Target: Restriction system protein Mrr-like N-terminal domain-containing protein, from Paenibacillus (the sequence may be one domain of it).

Target sequence: MLTKHDLSNFIIECIKQNDGKATVLEVSKYIWSNYEKELRSSGDLFYTWQYVYRWQATELRNKGILKKHDKSRYWELSETYFPNDNLIC

Starting binder, an 80-residue minibinder: HNKYSAKELKQMIKDMIKDLKKMMEDVDDEEMKELIASDIFMLNILLKQGLVTAKLVKILKKLFKELYKFYLKKKKEKQQ

Modelled complex:
């Protein structure tokens, strides 16, 4: 049974697979194509997941996990989520 | 209990898709276009798979009204 926190993880998964950025449509297609069966057995989340994951993306932006890009069509992971060993070396 | 037949519920979803397509044509904001496209994508899946229930339509109507309010706000801002 999936929760809103699972959707947060799926956003991150999708963006990682898309080389650090993905559109809302790409995230929607990713979640549906990979987790459709799990969504069908998740109660009310099956009806609302399209809007729930968008709220989770806002929370991820507030936490600094996603970049705050208000004009971009892409959702992007921030550099703080991908700690870069080159910054240390 | 449900006031609407399965045929009427499907028509409500089809009407939402039609309205969303008109909104997408009228919007220049690329993020909003992606939000609208994502909604259309999912509504078409629900129609094709026969997953339209009264509970779903009730939830979607509420969420559509919120999106429509943002659309109208942006449309007024462009008329300056």

The structures and the outcomes below are alike computed, not measured: each effect was read from a predicted complex and judged at the modelled interface.

The first round put leucine in place of Met42 and tryptophan in place of Gln49, both in the binder's second helix. The pair scored below the parent sequence, which at this point was the starting binder. Met42 had lain against the target's Trp32, Trp49 and Gln50, whereas Leu42 kept only Gln50. Gln49 had hydrogen-bonded to the target's Arg40, and Trp49 of the binder made only marginal contact there and with Trp32. Binder Leu51 also came away from Arg40. The lost contacts probably explain the drop, though the two swaps cannot be separated. The parent sequence stayed unchanged.

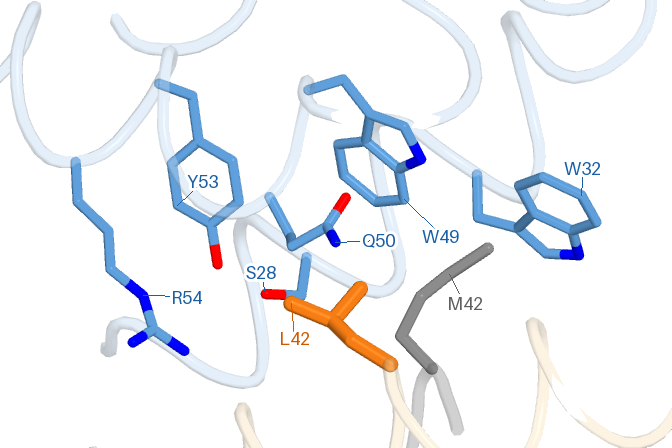
Leucine in place of Met42, with the old side chain in gray, the new one in orange and target residues including Trp32, Trp49 and Gln50 in blue. In every panel, a dashed line is a polar contact in that particular model; only those that persist from model to model count as bonds in the text.

The next round paired glutamine in place of Glu30, in helix 2, with tryptophan in place of Lys55, in helix 3. By the model, this version was less likely to bind than the parent sequence, and neither swap was kept. Glu30 had rested on the target's Arg73. Lys55 had formed a salt bridge with the target's Asp44 and lain against Tyr47. Neither new side chain could be placed reliably, so its contacts are unknown. Tryptophan carries no charge to answer Asp44, which may have contributed.

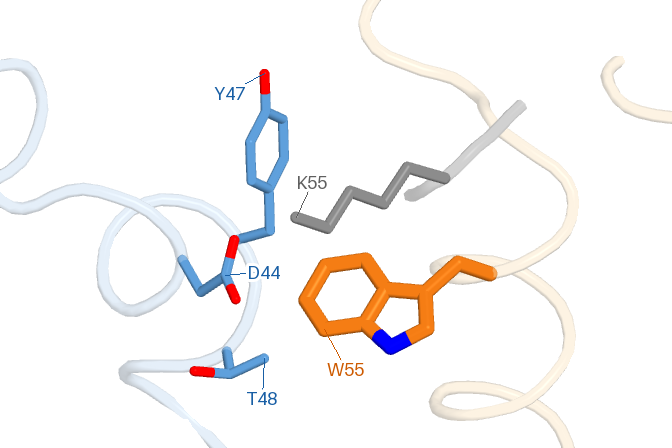
Tryptophan in place of Lys55, shown with target residues Asp44, Tyr47 and Thr48.

Valine in place of Ile45, in helix 2, was then tried alone. It scored level with the parent sequence and was not carried forward. Ile45 had sat against the target's Trp32, and Val45 did the same. Both side chains are greasy and branched, so the smaller one probably still suited the flat aromatic surface. Elsewhere, binder Glu30 lost its contact with Arg73, with no clear effect on the score.

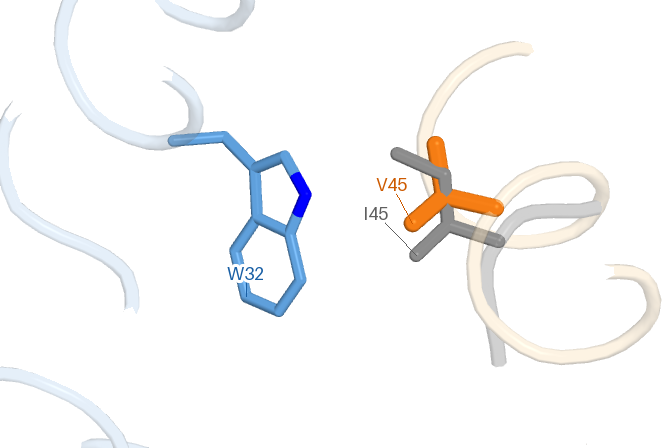
Valine in place of Ile45, shown with the target's Trp32.

Two helix 2 positions changed together in the following round: methionine in place of Glu34 and proline in place of Ser38. The result fell far below the parent sequence, which was retained. Glu34 had hydrogen-bonded to the target's Thr23 and paired its charge with Arg73. Ser38 had touched Val24 and Leu25 and hydrogen-bonded to Ser28, Gln50 and Arg54, with a further hydrogen bond from its backbone to Gln50. The model gave no dependable placement for either replacement. Proline tends to disrupt the middle of a helix, and methionine cannot pair with an arginine; either could have caused the large loss.

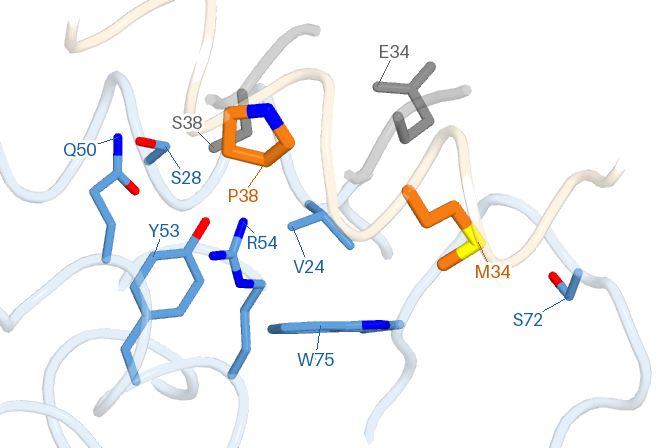
Proline in place of Ser38 and methionine in place of Glu34, shown with target residues including Val24, Ser28, Gln50 and Arg54.

Next came alanine in place of Phe41, in helix 2, with asparagine in place of Thr53, in the loop before helix 3. Again the score dropped far below that of the parent sequence, and both swaps were discarded. Phe41 had covered the target's Leu25, Ser28 and Lys29, while Thr53 had only grazed Tyr47. The new side chains had no trustworthy positions in the model. Alanine is much smaller than phenylalanine and would leave much of that surface uncovered, a likely though unisolated reason for the fall.

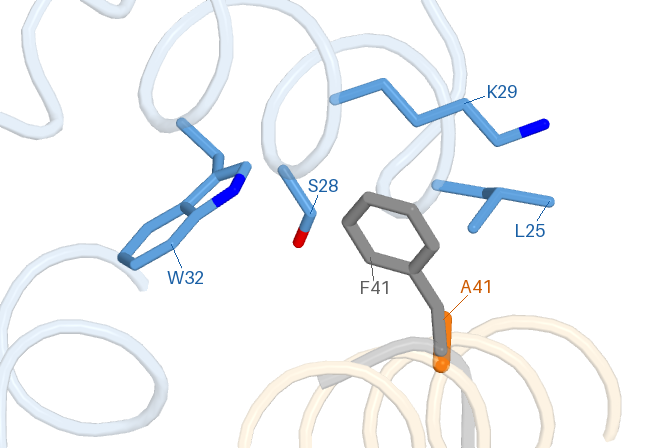
Alanine in place of Phe41, laid onto the earlier design's pose, with target residues Leu25, Ser28, Lys29 and Trp32.

The same position was revisited with tryptophan in place of Phe41, this time as a single swap. It scored above the parent sequence and was carried forward. Trp41 kept the contacts with the target's Leu25, Ser28 and Lys29 and added one with Trp32. Nearby, binder Glu31 gained a hydrogen bond to Trp75, and Glu34 now touched Val24. The larger aromatic surface probably helped by covering more of this patch.

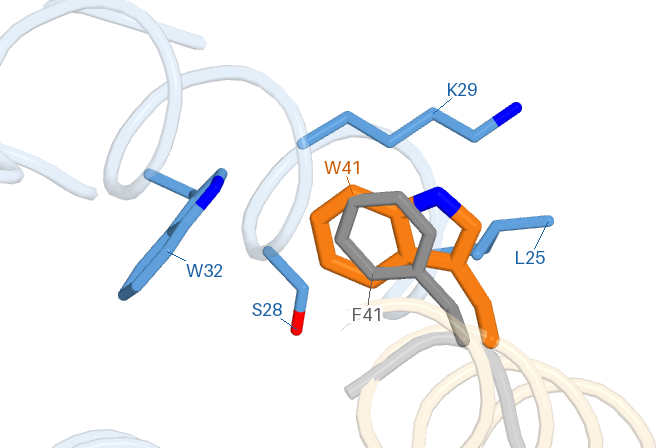
Tryptophan in place of Phe41, shown with target residues Leu25, Ser28, Lys29 and Trp32.

With Trp41 now in the parent sequence, histidine was placed at helix 3 in place of Leu63. The score hardly moved, and leucine was kept. Leu63 had lain against the target's Tyr51, and His63 held the same contact. Histidine is more polar but has a flat ring, which may be enough to sit beside a tyrosine. A hydrogen bond between binder Asp39 and Tyr51 disappeared, without a matching loss in the score.

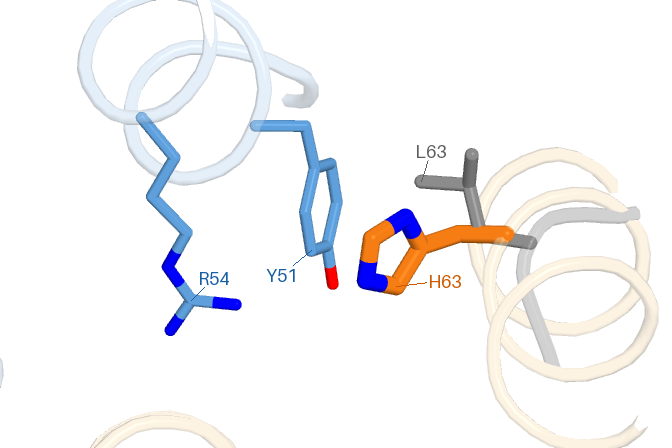
Histidine in place of Leu63, shown with target residues Tyr51 and Arg54.

Alanine in place of Leu60, also in helix 3, came next. The variant was judged about as likely to bind as the parent sequence, by the model, and was not adopted. Neither Leu60 nor Ala60 made a lasting contact with the target, which fits the flat result. Changes further away were mixed: Glu31 gained contact with His69, including a hydrogen bond, and Leu51 reached Phe46, while Glu30 and Glu34 moved off Arg73 and Glu34 also left Val24.

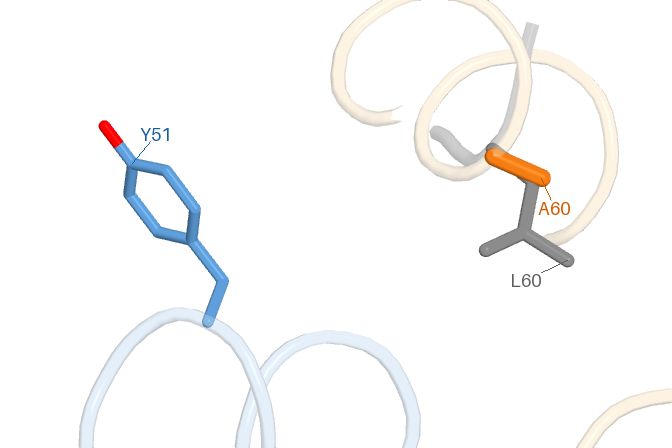
Alanine in place of Leu60, shown with the target's Tyr51.

A helix 2 pair followed, glutamine in place of Asp39 and leucine in place of Met42. It scored far below the parent sequence, so Asp39 and Met42 remained. Asp39 had formed a salt bridge with the target's Arg54 and a hydrogen bond to Tyr51; Gln39 made only slight contact with Gln50. Leu42 still touched Trp49 and Gln50 but lost Trp32. Glu31 also lost its links to Arg61 and Trp75. Glutamine has no charge with which to balance Arg54, a probable part of the problem, although leucine's share cannot be ruled out.

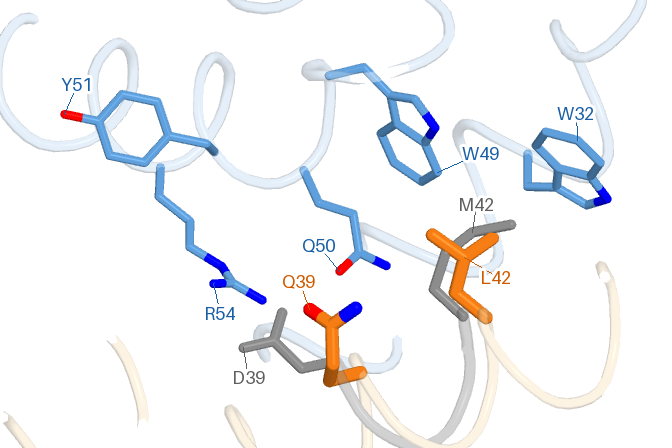
Leucine in place of Met42 and glutamine in place of Asp39, shown with target residues including Trp32, Trp49, Gln50 and Arg54.

The next round changed two more helix 2 residues, with alanine in place of Ser38 and lysine in place of Gln49. The outcome was about even with the parent sequence, and neither was taken up. Ser38 had hydrogen-bonded to the target's Ser28, Gln50 and Arg54. Ala38 gave up those bonds but rested on Val24 and Leu25. Lys49, by contrast, gained a salt bridge with Glu36 and a contact with Trp32, where Gln49 had made only light contact. One change may have offset the other, but the pair does not show this directly.

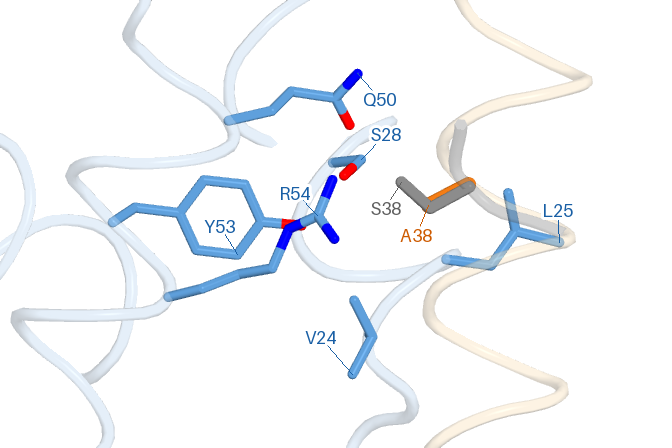
Alanine in place of Ser38, shown with target residues including Val24, Leu25, Ser28, Gln50 and Arg54.

Position 41 was then tested with threonine in place of Trp41, together with methionine in place of Thr53 in the loop. By the model, this binder was far less likely to bind than the parent sequence, and Trp41 stayed. The tryptophan had covered the target's Leu25, Ser28, Lys29 and Trp32, whereas Thr53 had little contact to lose. No reliable placement emerged for either new residue. Threonine is small and lacks an aromatic ring, so it would probably cover this patch poorly, though the loop swap was also present.

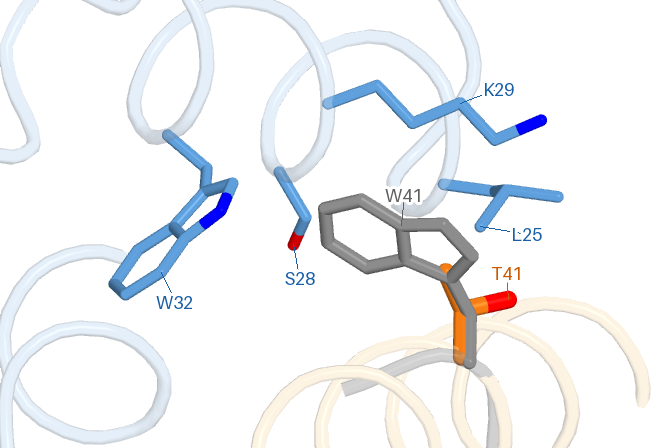
Threonine in place of Trp41, laid onto the earlier design's pose, with target residues Leu25, Ser28, Lys29 and Trp32.

Another pair combined tryptophan in place of Leu51, in the loop, with proline in place of Leu63, in helix 3. It matched the parent sequence closely, and both leucines were retained. Leu51 had touched the target's Arg40; Trp51 kept that contact and added Phe46. Pro63 still lay against Tyr51, as Leu63 had. Asp39 lost its hydrogen bond to Tyr51. The extra aromatic contact brought no visible gain, and any cost from proline could have masked one.

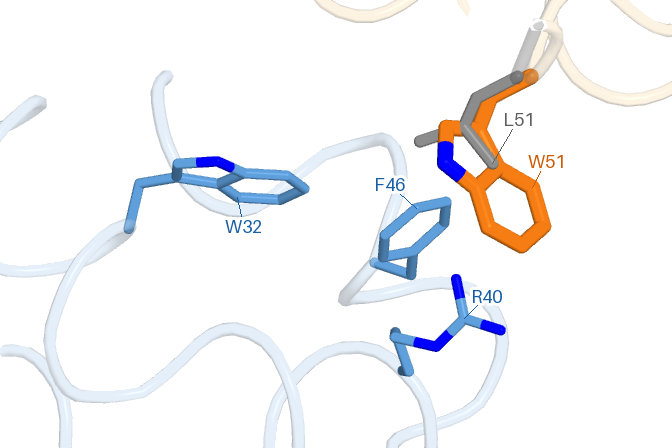
Tryptophan in place of Leu51, shown with target residues Trp32, Arg40 and Phe46.

Isoleucine in place of Leu35 and tyrosine in place of Leu43, both in helix 2, were tried together. The pair scored far above the parent sequence, and both swaps were carried forward. At the interface, little seemed to justify so large a rise. Ile35 touched the target's Val24 and Arg54, as Leu35 had, but without the backbone hydrogen bond to Arg54. Tyr43, like Leu43, made no steady contact with the target. Glu31 gained contact with His69 and Asp39 gained a hydrogen bond to Gln50, while Ser38 lost one to Ser28. The contacts do not explain the result, nor do they show which swap mattered.

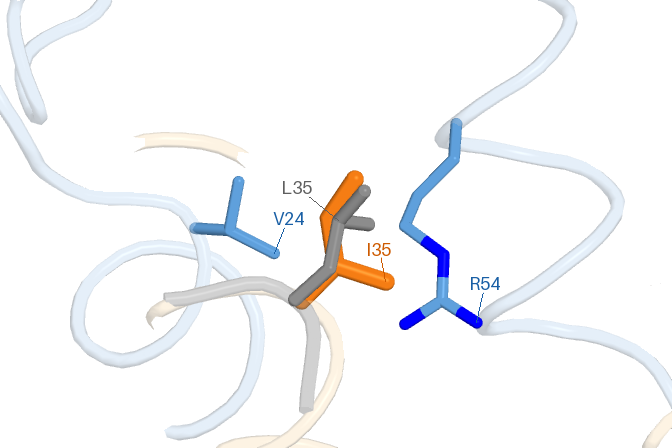
Isoleucine in place of Leu35, shown with target residues Val24 and Arg54.

On this new parent sequence, tyrosine in place of Met42 was tested alone. It scored lower, and methionine was kept. The contact list would have suggested otherwise: Tyr42 lay against the target's Trp32, Trp49 and Gln50 and hydrogen-bonded to Trp49 and to the backbone of Phe46, while Met42 had touched just the two tryptophans. Ser38 also gained hydrogen bonds, although Asp39 lost its bond to Gln50. More contacts did not mean a better prediction here, and the model offers no clear reason.

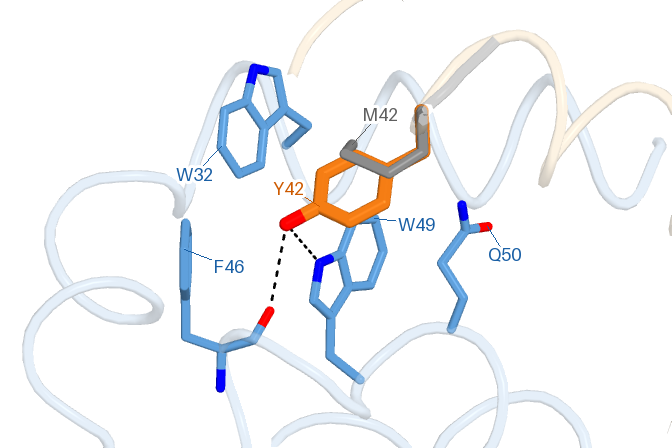
Tyrosine in place of Met42, shown with target residues Trp32, Phe46, Trp49 and Gln50.

Two earlier swaps then came back as a pair, glutamine in place of Glu30 and alanine in place of Leu60. Together they scored above the parent sequence and were both carried forward. Gln30 kept the contact with the target's Arg73 that Glu30 had made, and Ala60 gave up only a faint touch on Tyr47. Glu31 lost its contacts with His69. Nothing in this list accounts for the gain. Alanine at 60 had been neutral alone in an earlier parent sequence, but that does not settle how the credit should be divided here.

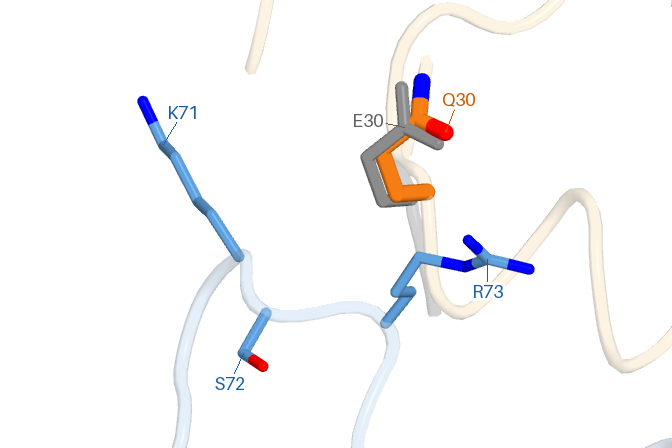
Glutamine in place of Glu30, shown with target residues Lys71, Ser72 and Arg73.

The following round placed threonine at Val27, in a loop, and leucine at Ala37, in helix 2. The score was essentially unchanged, and the parent sequence stood. Neither Val27 nor Thr27 made steady contact with the target. Ala37 had only skimmed the target's Leu25, and Leu37 did no more despite its greater size. With almost nothing altered at the interface, a level result is unsurprising.

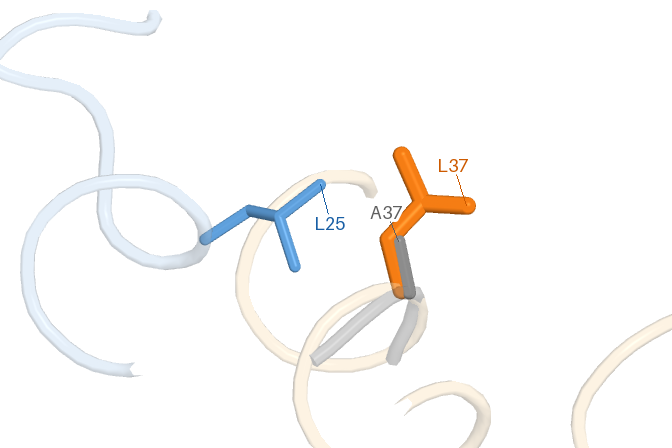
Leucine in place of Ala37, shown with the target's Leu25.

Phenylalanine in place of Met42, in helix 2, was next combined with proline in place of Ile59, in helix 3. The combination scored below the parent sequence, and neither swap was kept. Phe42 held the contacts with the target's Trp32 and Trp49 and added Gln50. Pro59, however, touched Thr48 instead of Tyr47, and neighbouring Lys55 lost its salt bridge with Asp44. Proline fits poorly within a helix, so it may have disturbed this region, but phenylalanine could also have contributed.

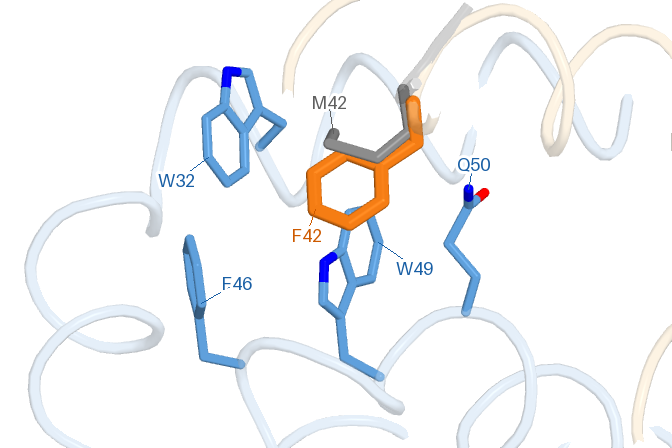
Phenylalanine in place of Met42, shown with target residues Trp32, Phe46, Trp49 and Gln50.

Tyrosine in place of Trp41, in helix 2, was paired with isoleucine in place of Leu51, in the loop. This version was less likely to bind than the parent sequence, by the model, and both original residues remained. Tyr41 still rested on the target's Leu25 and Lys29 but lost Ser28 and Trp32. Ile51 lay against Phe46, where Leu51 had made only light contact. Tyrosine's smaller ring system probably covered less of the patch, though the loop swap leaves some doubt.

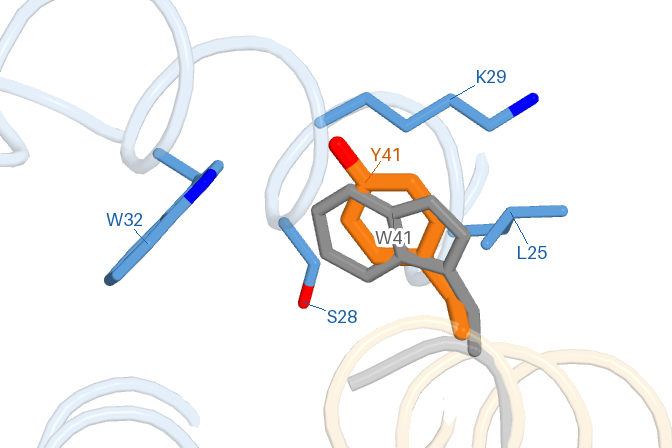
Tyrosine in place of Trp41, shown with target residues Leu25, Ser28, Lys29 and Trp32.

Then glutamate in place of Ile35, in helix 2, was tried with tyrosine in place of Leu63, in helix 3. The pair fell below the parent sequence and was set aside. Glu35 still touched the target's Val24 and Arg54, and its backbone hydrogen-bonded to Arg54. Tyr63 kept Tyr51 but lost Thr48, and binder Glu66 also left Tyr51. A charged side chain is a poor match for greasy Val24, which may outweigh any attraction to Arg54, but the second swap prevents a firm conclusion.

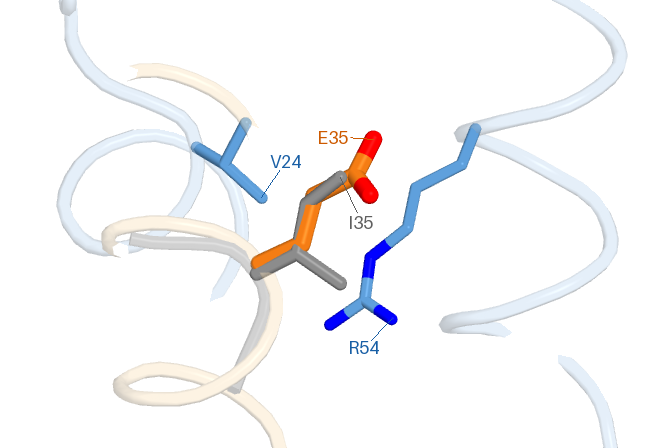
Glutamate in place of Ile35, shown with target residues Val24 and Arg54.

The best design overall was therefore the parent sequence left standing after these rounds. It carried Gln30, Ile35, Trp41, Tyr43 and Ala60, and it scored far above the starting binder, with a confidently predicted interface.

Final binder: HNKYSAKELKQMIKDMIKDLKKMMEDVDDQEMKEIIASDIWMYNILLKQGLVTAKLVKIAKKLFKELYKFYLKKKKEKQQ

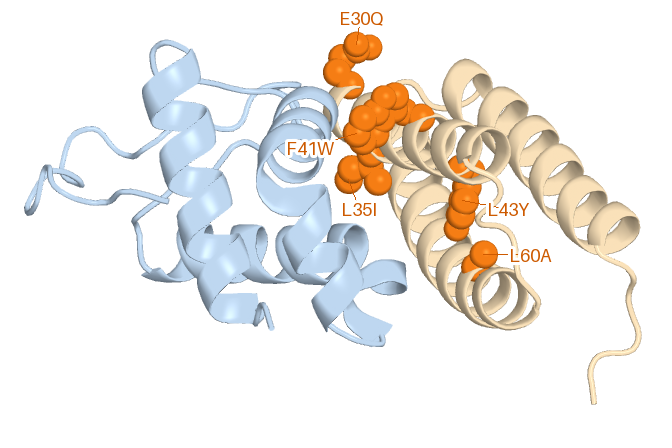
The whole final complex, with the target in pale blue, the binder in pale orange and the side chains that differ from the start as orange spheres.

Taken together, the predictions favored a binder whose second helix carried most of the interface, with the third helix adding support. Position 41 gave the clearest lesson. It wanted a large aromatic side chain over the target's Leu25, Ser28, Lys29 and Trp32: tryptophan beat phenylalanine in a direct comparison, while tyrosine, alanine and threonine all did worse in pairs. At position 42, methionine against Trp32 and Trp49 was the best choice tried. Tyrosine lost on its own, and leucine and phenylalanine appeared only in losing pairs. Position 45 needed a greasy side chain on Trp32, and isoleucine and valine served about equally.

Charge mattered around these greasy contacts. The predictions favored keeping acids at 34 and 39, facing Arg73 and Arg54, and a lysine at 55, facing Asp44, although each was replaced only alongside another residue. Position 30 could do without its charge, since glutamine there was part of a winning pair. Position 35 favored a greasy residue beside Val24; isoleucine arrived with Tyr43 in the largest gain, so its own share is unknown. Serine at 38 may be less essential than its hydrogen bonds suggest, because alanine there, paired with Lys49, held level.

In helix 3, position 63 rested on Tyr51 and tolerated histidine alone, and proline in a pair. Position 60 had little contact and accepted alanine. The main things to avoid were small side chains at 41, loss of the charge partners at 34, 39 and 55, and, more tentatively, proline at 38 or 59. Extra contacts alone were not a reliable guide, as tyrosine at 42 showed.